Mutating an antibody Fv against flagellar assembly factor FliW

The target is FliW from Carboxydothermus hydrogenoformans: MFILRLFSPAFGEIEADESQIFSFPEGLPGFSHLKKFLLIRHRDNSPFFFLIAIDEPEIYFILIEPSRLLADYHVELSCEQQGLLHLSEETPVLSLNIVRIPPEAKEMIINLKAPVVFNLQEKIARQIILDADYPVRYPIPLSKVKEKADAGTK

The starting Fv, numbered sequentially along each chain: VH: QVQLVQPGAEVKKPGTSVKLSCKASGGTFSNYAMHWVRQAPGQGLEWIGEIIPIFGTANYNQKFQGRATLTVDKSTSTAYMELSSLRSEDTAVYYCAREEYLYGSGSYYGMDVWGQGTLLTVSS VL: DIVMTQSPDSLAMSLGERVTLNCKASQSVDSYVSWYQQKPGQSPKLLIYDASNRATGVPDRFSGSGSATDFTLTISSVQAEDVADYHCQQYYSTPWTFGQGTKLEIK

Modelled complex:
């Protein structure tokens, strides 16, 4: 059941439902005033997501799930961080990383230090700063993303 | 708008340490990466390192690893660079420079605001 | 460390001429190059990022191009206020490194 239509200069008209809306109690760095975001997958089978500010839909972020691309990347939350996200062992969680893809670039830059973690049950999310010594600026080839997507279909 | 204010000059003897300051005004301090870049007289620009307060990270040019320490004081919006075991070849203008991290992405949009620089003179 | 080599080291141009400044990386840096203008006695000013994007407030006569190892800053019609040193910088791999600079003068 659709409950939201947005117009974004970058994406045009977007239709979404209530299950795709997340509360960010502290917003994101540089956008602490933006408390509600729409999370949508780019396309079926795409590893990319868009995180779009509902109150200012010209503001958005590109996210990627790092799973098969980065086998040694682990999101381990402290007890305090788990509490801020209302997490228990049964809570379904999605962890995504913000990326930047400059025009004509062949590599994207991933922030591995600070994933965005989503509590899928309570629809709250936060950008979490990991204790592990991961880089804020990690380049990865876009071709590697396409290879993983194609392999997943076969 | 964001401005970065640095002291104009410092004079130090070889073998000592210096702690250079860079006070930021305007904007949210924690949303910036603060870079330190030096320029010896008549020479090019040399990157020393960066500190990103919101992510709690500091990264150094290996040339300065062990001698340079980058810190911030969030309460005064001031970044610091401490350089130990000074040598005459450390004589240079030391700039602080801001890189905007508005989107939490770790993206680099260039160092868009620079301080006026501090001239450090190291002489016996 | 990635070495950024600029050419020419210096040049003198007449007003209104087209200027081309070159920067070569010792290995591929994709599109992760910025250009800075440094006027005499001043701190650097960002002109171009991501090889080709103009920073806010930079006049249209400045443009950047290139990828991988070869990068160009072009000034389509040089003006008197363009007298400066110009530096390229890579941000593909730490440490960030700058070219040695190109000095632009007006005849």
């Amino acid at each position: 059941m659709f409950i939201l239509r947005l117009f974004s200069p970058a994406f045009g008209e977007i239709e979404a439902d209530e299950s795709q809306i997340f509360s960010f109690p502290e917003g994101l760095p540089g956008f602490s005033h933006l408390k509600k975001f729409l999370l949508i997958r780019h396309r079926d089978n795409s590893p990319f997501f868009f995180l779009i500010a509902i109150d200012e839909p010209e503001i958005y972020f590109i996210l990627i799930e790092p799973s098969r691309l980065l086998a040694d990347y682990h999101v381990e939350l402290s007890c305090e961080q788990q509490g801020l996200l209302h997490l228990s062992e049964e809570t379904p969680v999605l962890s995504l990383n913000i990326v930047r893809i400059p025009p004509e670039a062949k590599e994207m830059i991933i922030n591995l230090k600070a994933p965005v973690v989503f509590n899928l049950q309570e629809k709250i999310a936060r950008q979490i700063i990991l204790d592990a010594d991961y880089p804020v600026r990690y380049p990865i080839p876009l071709s590697k993303v396409k290879e993983k997507a194609d392999a997943g279909t076969k | 708008q964001v401005q970065l204010v640095q002291p104009g000059a410092e004079v130090k003897k070889p073998g000592t340490s210096v702690k250079l300051s860079c006070k930021a005004s305007g904007g949210t301090f924690s949303n910036y990466a603060m870079h330190w870049v030096r320029q010896a007289p008549g020479q090019g620009l040399e990157w020393i390192g960066e500190i990103i307060p919101i992510f709690g990270t500091a990264n150094y040019n290996q040339k300065f690893q062990g001698r340079a320490t980058l810190t911030v004081d969030k309460s005064t919006s001031t970044a610091y660079m401490e350089l130990s075991s000074l040598r005459s070849e450390d004589t240079a203008v030391y700039y602080c420079a801001r890189e905007e991290y508005l989107y939490g992405s770790g993206s680099y949009y260039g160092m868009d605001v620079w301080g006026q620089g501090t001239l450090l003179t190291v002489s016996s | 460390d990635i070495v950024m080599t600029q050419s020419p080291d210096s040049l003198a141009m007449s007003l209104g001429e087209r200027v081309t400044l070159n920067c070569k990386a010792s290995q591929s840096v994709d599109s992760y190059v910025s250009w800075y203008q440094q006027k005499p006695g001043q701190s650097p000013k960002l002109l171009i990022y991501d090889a080709s994007n103009r920073a806010t407030g930079v006049p249209d006569r400045f443009s950047g191009s290139g990828s991988a190892t070869d990068f160009t800053l072009t000034i389509s019609s040089v003006q008197a206020e363009d007298v400066a040193d110009y530096h390229c910088q890579q941000y593909y791999s730490t440490p960030w490194t700058f070219g040695q600079g190109t000095k632009l003068e007006i005849k």

All structures and binding effects described here are computed, and none has been measured.

1. The first mutant combines heavy-chain Y101Q in CDR-H3 with light-chain D30Q in CDR-L1. The starting Fv cannot be placed reliably on FliW, so the old contacts are unknown. The pair is predicted to be neutral and is not kept. Light-chain Q30 lies against FliW A105, K106 and E107, hydrogen bonding to the last two, while heavy-chain Q101 only grazes FliW V136 and R137. Plausible hydrogen bonds evidently need not improve a design.

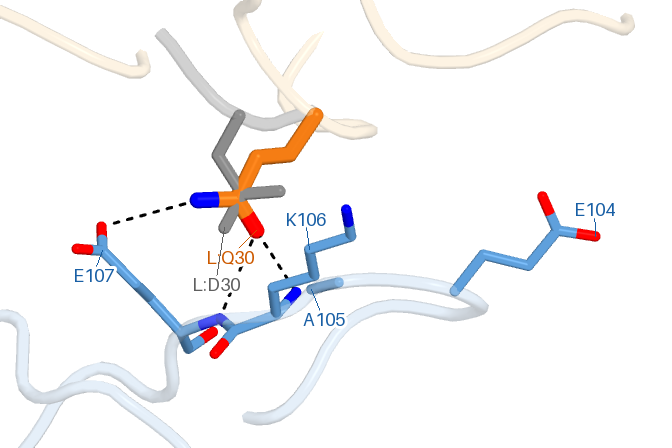
Light-chain D30Q beside FliW E104, A105, K106 and E107, with the old side chain gray, the new one orange and the target's residues blue. Here and below, any dashes link polar atoms that lie close in one sampled model; a bond that most other predictions lack is treated as absent in the text.

2. Heavy-chain N31D/L102Y, in CDR-H1 and CDR-H3, also comes from the starting Fv, with no dependable contacts for comparison. Predicted affinity rises, making this the best design so far. Heavy-chain D31 rests on FliW P29 and G30 and bonds to the G30 backbone, while heavy-chain Y102 meets FliW F31 and F61. An aromatic ring against two phenylalanines may help seat the loop, though neither mutation is tested alone.

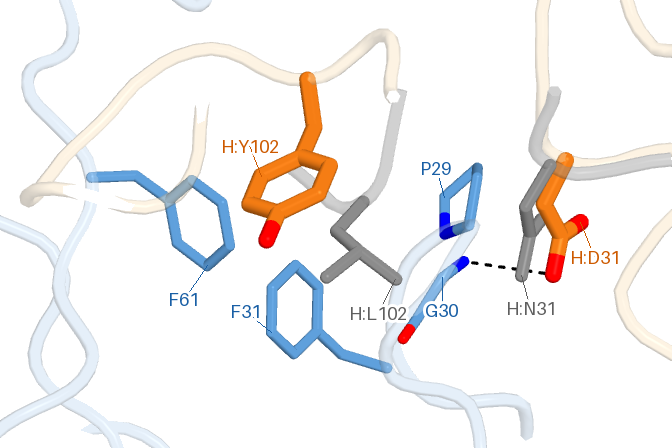
Heavy-chain N31D/L102Y near FliW P29, G30, F31 and F61, with the old binder laid onto the new pose.

3. Next come heavy-chain S105Y and light-chain Y32V. The serine touches FliW Y60, and the original tyrosine covers FliW P102 and I109 while bonding to the E107 backbone. The mutant scores level with the best design so far and is set aside. Heavy-chain Y105 reaches FliW I62 as well as Y60, but light-chain V32 merely brushes FliW P102. A gain at one site may cancel a loss at the other.

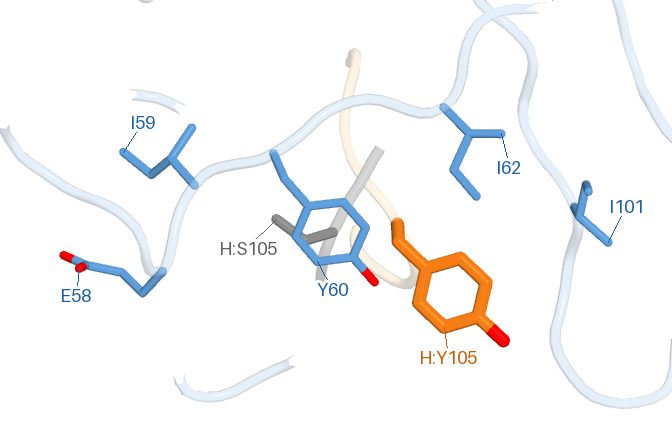
Heavy-chain S105Y with FliW E58, I59, Y60 and I62.

4. Heavy-chain D31N/F55Y reverts the aspartate lying on FliW P29 and G30 and adds a hydroxyl to a CDR-H2 ring that touches FliW A114, I129 and V136. This is predicted to stabilize the complex, and both mutations are carried forward. Heavy-chain N31 retains the bond to the FliW G30 backbone. Heavy-chain Y55 keeps the ring's packing and adds a hydrogen bond to FliW N111, a plausible source of the gain, although removing the charge at heavy-chain 31 could contribute.

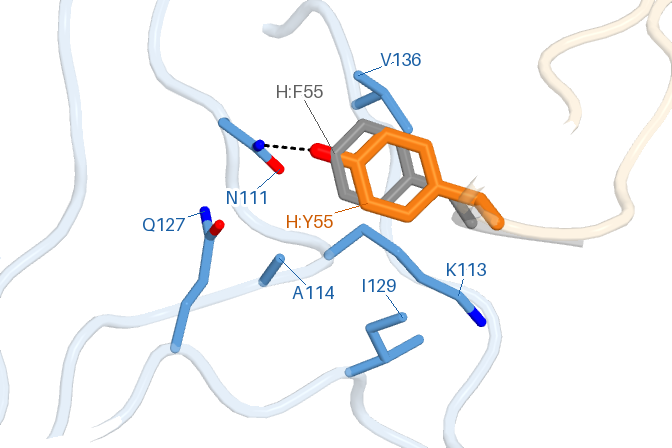
Heavy-chain F55Y among FliW N111, A114, I129 and V136.

5. Heavy-chain Y55W/N61A is paired with light-chain V33L. Of the old residues, only the tyrosine has steady target contacts, namely its hydrophobic packing and its bond to FliW N111. Predicted affinity falls, so the mutant is dropped. Heavy-chain W55 spreads onto FliW P29 and Q127 but loses that bond, and heavy-chain I54 comes off FliW P29. The larger ring may fit less well despite touching more, though the other mutations could act indirectly.

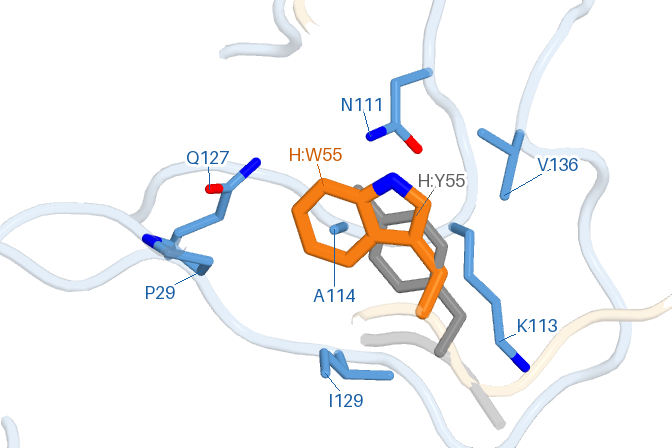
Heavy-chain Y55W with FliW P29, N111, A114, Q127, I129 and V136.

6. In heavy-chain N61A/Y103W, the old framework asparagine has no steady target contact, and the old CDR-H3 tyrosine leans on FliW F31. The mutant scores above the best design so far and replaces it. Heavy-chain W103 occupies a different site, against FliW I98, V99, R100, I109, I110 and N111. Laying a large indole on these mostly hydrophobic strand residues probably explains the gain. Heavy-chain A61 makes no lasting contact, but its contribution is not isolated.

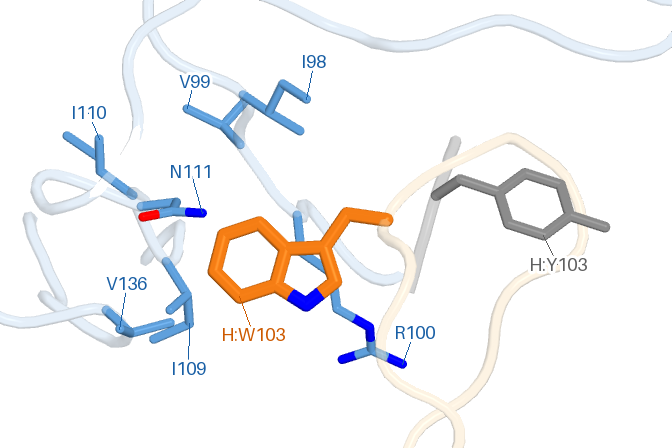
Heavy-chain Y103W with FliW I98, V99, R100, I109, I110 and N111.

7. This mutant carries heavy-chain S105I and light-chain Y49Q. The serine now hydrogen bonds to the backbones of FliW E58 and Y60, while the framework tyrosine just reaches FliW R100. Together the mutations are predicted to be harmful, and neither is kept. Heavy-chain I105 preserves the packing and main-chain bond with FliW Y60 but loses the side-chain bonds, and light-chain Q49 has no steady partner. The missing serine hydroxyl is a likely cost. Tyrosine was tolerated there in mutant 3, but in that background the serine was not making these bonds.

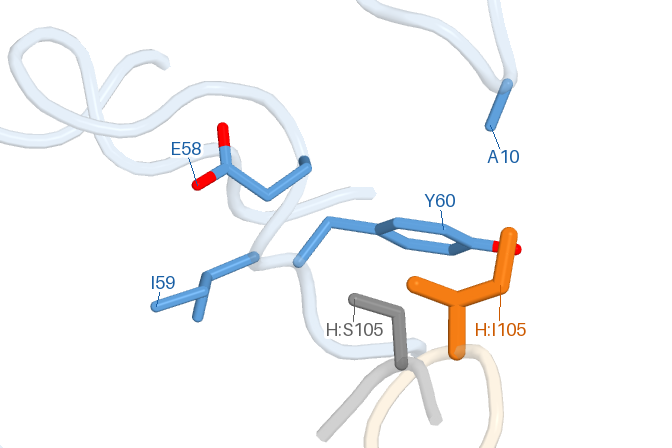
Heavy-chain S105I beside FliW E58, I59 and Y60.

8. Heavy-chain N31D/Y102Q replaces an asparagine bonded to the FliW G30 backbone and a tyrosine resting on FliW F31. It scores below the best design so far and is discarded. Heavy-chain D31 keeps the backbone bond and adds FliW P29, while heavy-chain Q102 turns to bond with FliW R100. Neighboring heavy-chain Y101 leaves FliW V136 and R137 for P29, F61 and Q127, which suggests an unfavorable rearrangement of CDR-H3.

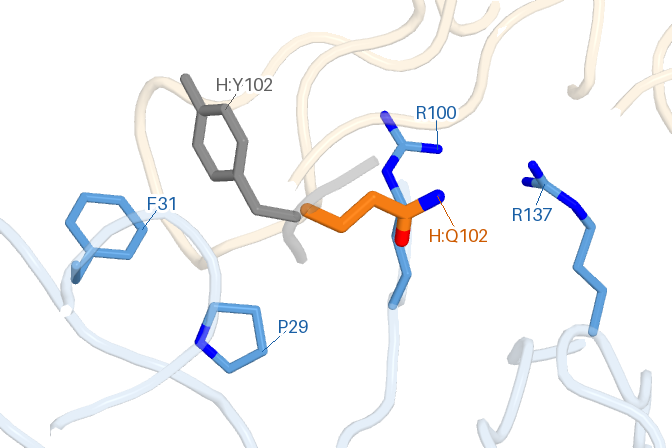
Heavy-chain Y102Q with FliW P29, F31, R100 and R137.

9. Heavy-chain Y101M/Y102Q is combined with light-chain S31R. Beforehand, heavy-chain Y101 lies on FliW V136 and R137 and bonds to the V136 backbone, heavy-chain Y102 touches FliW F31, and the serine skims FliW A105. Predicted affinity rises sharply, and all three mutations are kept. Heavy-chain M101 stays against FliW R137. This time heavy-chain Q102 settles on FliW F31 and F61, hydrogen bonding to Q127 and the P29 backbone. Light-chain R31 runs along FliW E104 and A105 and bonds to the P103 backbone. The contrast with mutant 8 suggests that the glutamine's value depends on its surroundings, with a flexible methionine perhaps leaving it room, but the arginine could also supply much of the gain.

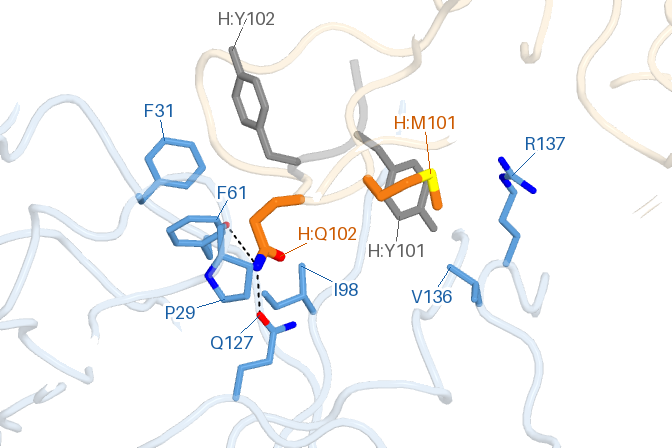
Heavy-chain Y101M/Y102Q with FliW P29, F31, F61, Q127, V136 and R137.

10. Heavy-chain Y109W enlarges a CDR-H3 ring that sits against FliW R100. The swap is predicted to be harmless but no improvement, so it is not adopted. The tryptophan meets the same arginine, and heavy-chain I52 picks up FliW V136. Either ring seems to offer enough surface for this contact.

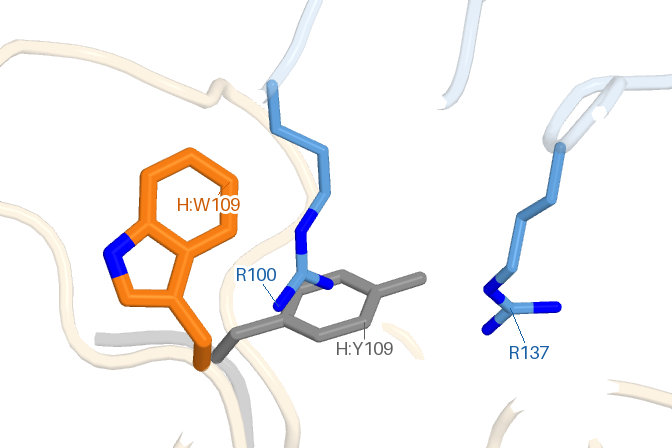
Heavy-chain Y109W near FliW R100 and R137.

11. Heavy-chain S107Q lengthens a CDR-H3 residue with no steady partner on FliW. Predicted affinity is essentially unchanged, and the serine stays. The glutamine finds no partner either, which probably explains the result. Elsewhere, contact with FliW R100 passes from heavy-chain Y109 to Y108, and heavy-chain I52 meets FliW V136.

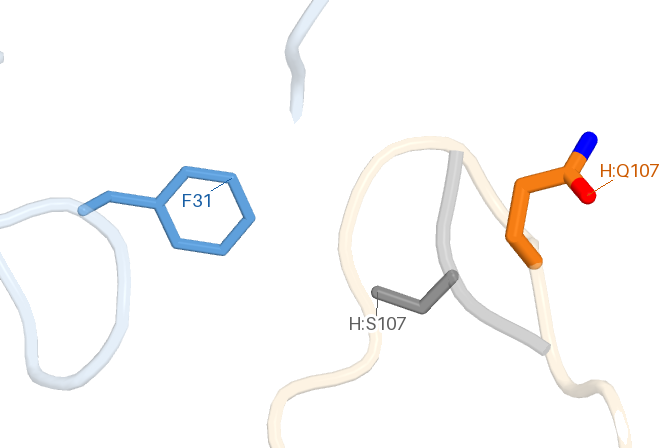
Heavy-chain S107Q with FliW F31.

12. Heavy-chain Q102H/Y109W comes with light-chain T94Y in CDR-L3. The glutamine bridges FliW P29, F31, F61 and Q127, the old tyrosine touches FliW R100, and the threonine has no lasting contact. The combination is predicted to be neutral and is not carried forward. Heavy-chain H102 retains only FliW F31, and heavy-chain W109 stays on FliW R100. Light-chain Y94 hydrogen bonds to FliW R137, and light-chain R31 gains a salt bridge to FliW E104, possibly offsetting the glutamine's lost bonds.

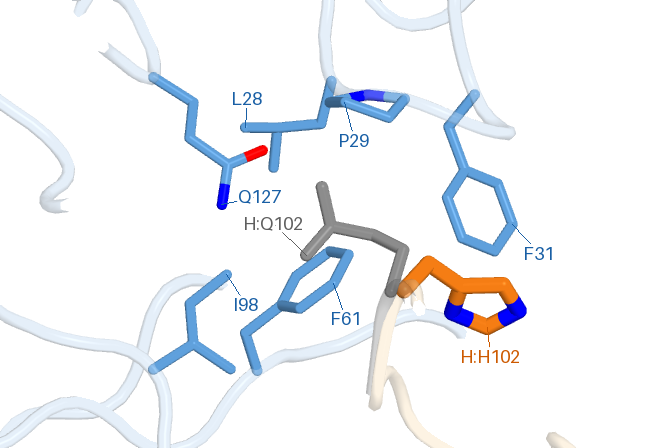
Heavy-chain Q102H among FliW P29, F31, F61 and Q127.

13. Heavy-chain N31D/Q102H changes that same glutamine along with the asparagine lying on FliW G30. It scores about even with the best design so far, which stands. The histidine again touches only FliW F31, while heavy-chain D31 covers FliW P29 and G30. Small packing changes elsewhere may compensate, but losing the glutamine's hydrogen bonds twice without a clear penalty suggests that they are dispensable.

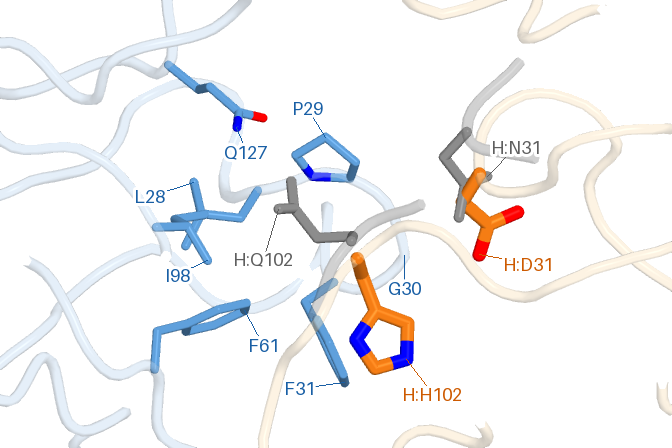
Heavy-chain N31D/Q102H with FliW P29, G30, F31, F61 and Q127.

14. Heavy-chain E50W replaces a CDR-H2 glutamate that forms a salt bridge with FliW R137. Predicted affinity holds about steady, and the glutamate is retained. The tryptophan lies against that arginine and light-chain Y92 gains FliW P139, while heavy-chain I54 and M101 lose their target contacts. An indole can interact favorably with a guanidinium group, which may make up for the lost charge pair.

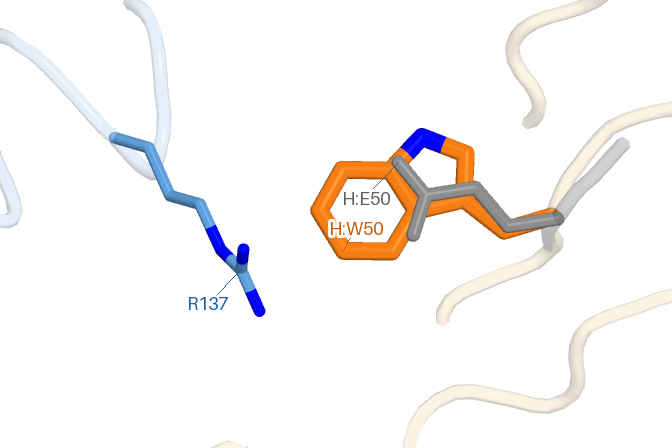
Heavy-chain E50W beside FliW R137.

The best design overall is mutant 9, which scores far above the start and has a confidently predicted interface. It carries heavy-chain F55Y/N61A/Y101M/L102Q/Y103W and light-chain S31R.

Its sequence: VH: QVQLVQPGAEVKKPGTSVKLSCKASGGTFSNYAMHWVRQAPGQGLEWIGEIIPIYGTANYAQKFQGRATLTVDKSTSTAYMELSSLRSEDTAVYYCAREEMQWGSGSYYGMDVWGQGTLLTVSS VL: DIVMTQSPDSLAMSLGERVTLNCKASQSVDRYVSWYQQKPGQSPKLLIYDASNRATGVPDRFSGSGSATDFTLTISSVQAEDVADYHCQQYYSTPWTFGQGTKLEIK

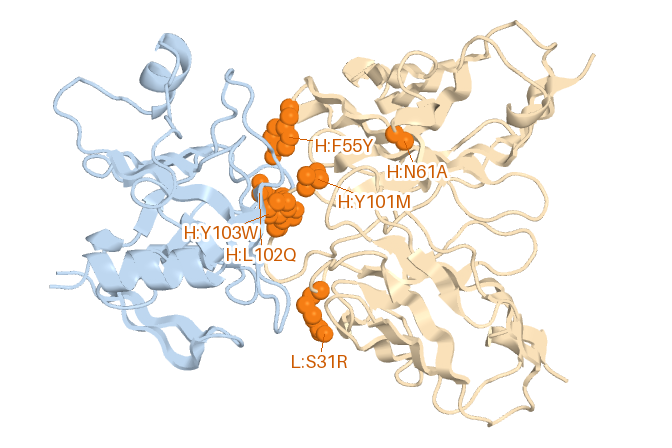
The final complex, with FliW pale blue, the Fv pale orange and the side chains that differ from the start as orange spheres.

The predictions favor an interface centered on heavy-chain CDR-H3, with tryptophan at 103 against the FliW strands around I98 and I109, and a small hydroxyl side chain at 105 for the backbones of FliW E58 and Y60. Methionine at heavy-chain 101 does well alongside glutamine at 102, where histidine is also tolerated. Heavy-chain 55 suits tyrosine, which combines hydrophobic packing with a bond to FliW N111.

Around this core, the favored design meets FliW's arginines with acids: heavy-chain E50 and E99 pair with R137, and light-chain D50 with R100, although tryptophan can stand in at heavy-chain 50. Light-chain D30, R31, Y32 and Y92 hold the FliW stretch from P102 to E107 through packing and hydrogen bonds, mostly to its backbone.

The predictions argue against tryptophan at heavy-chain 55, isoleucine at heavy-chain 105, and glutamine at heavy-chain 102 while 101 is still tyrosine, though each is tested only alongside other mutations. Extra bulk at heavy-chain 50, 107 or 109 brings no predicted benefit.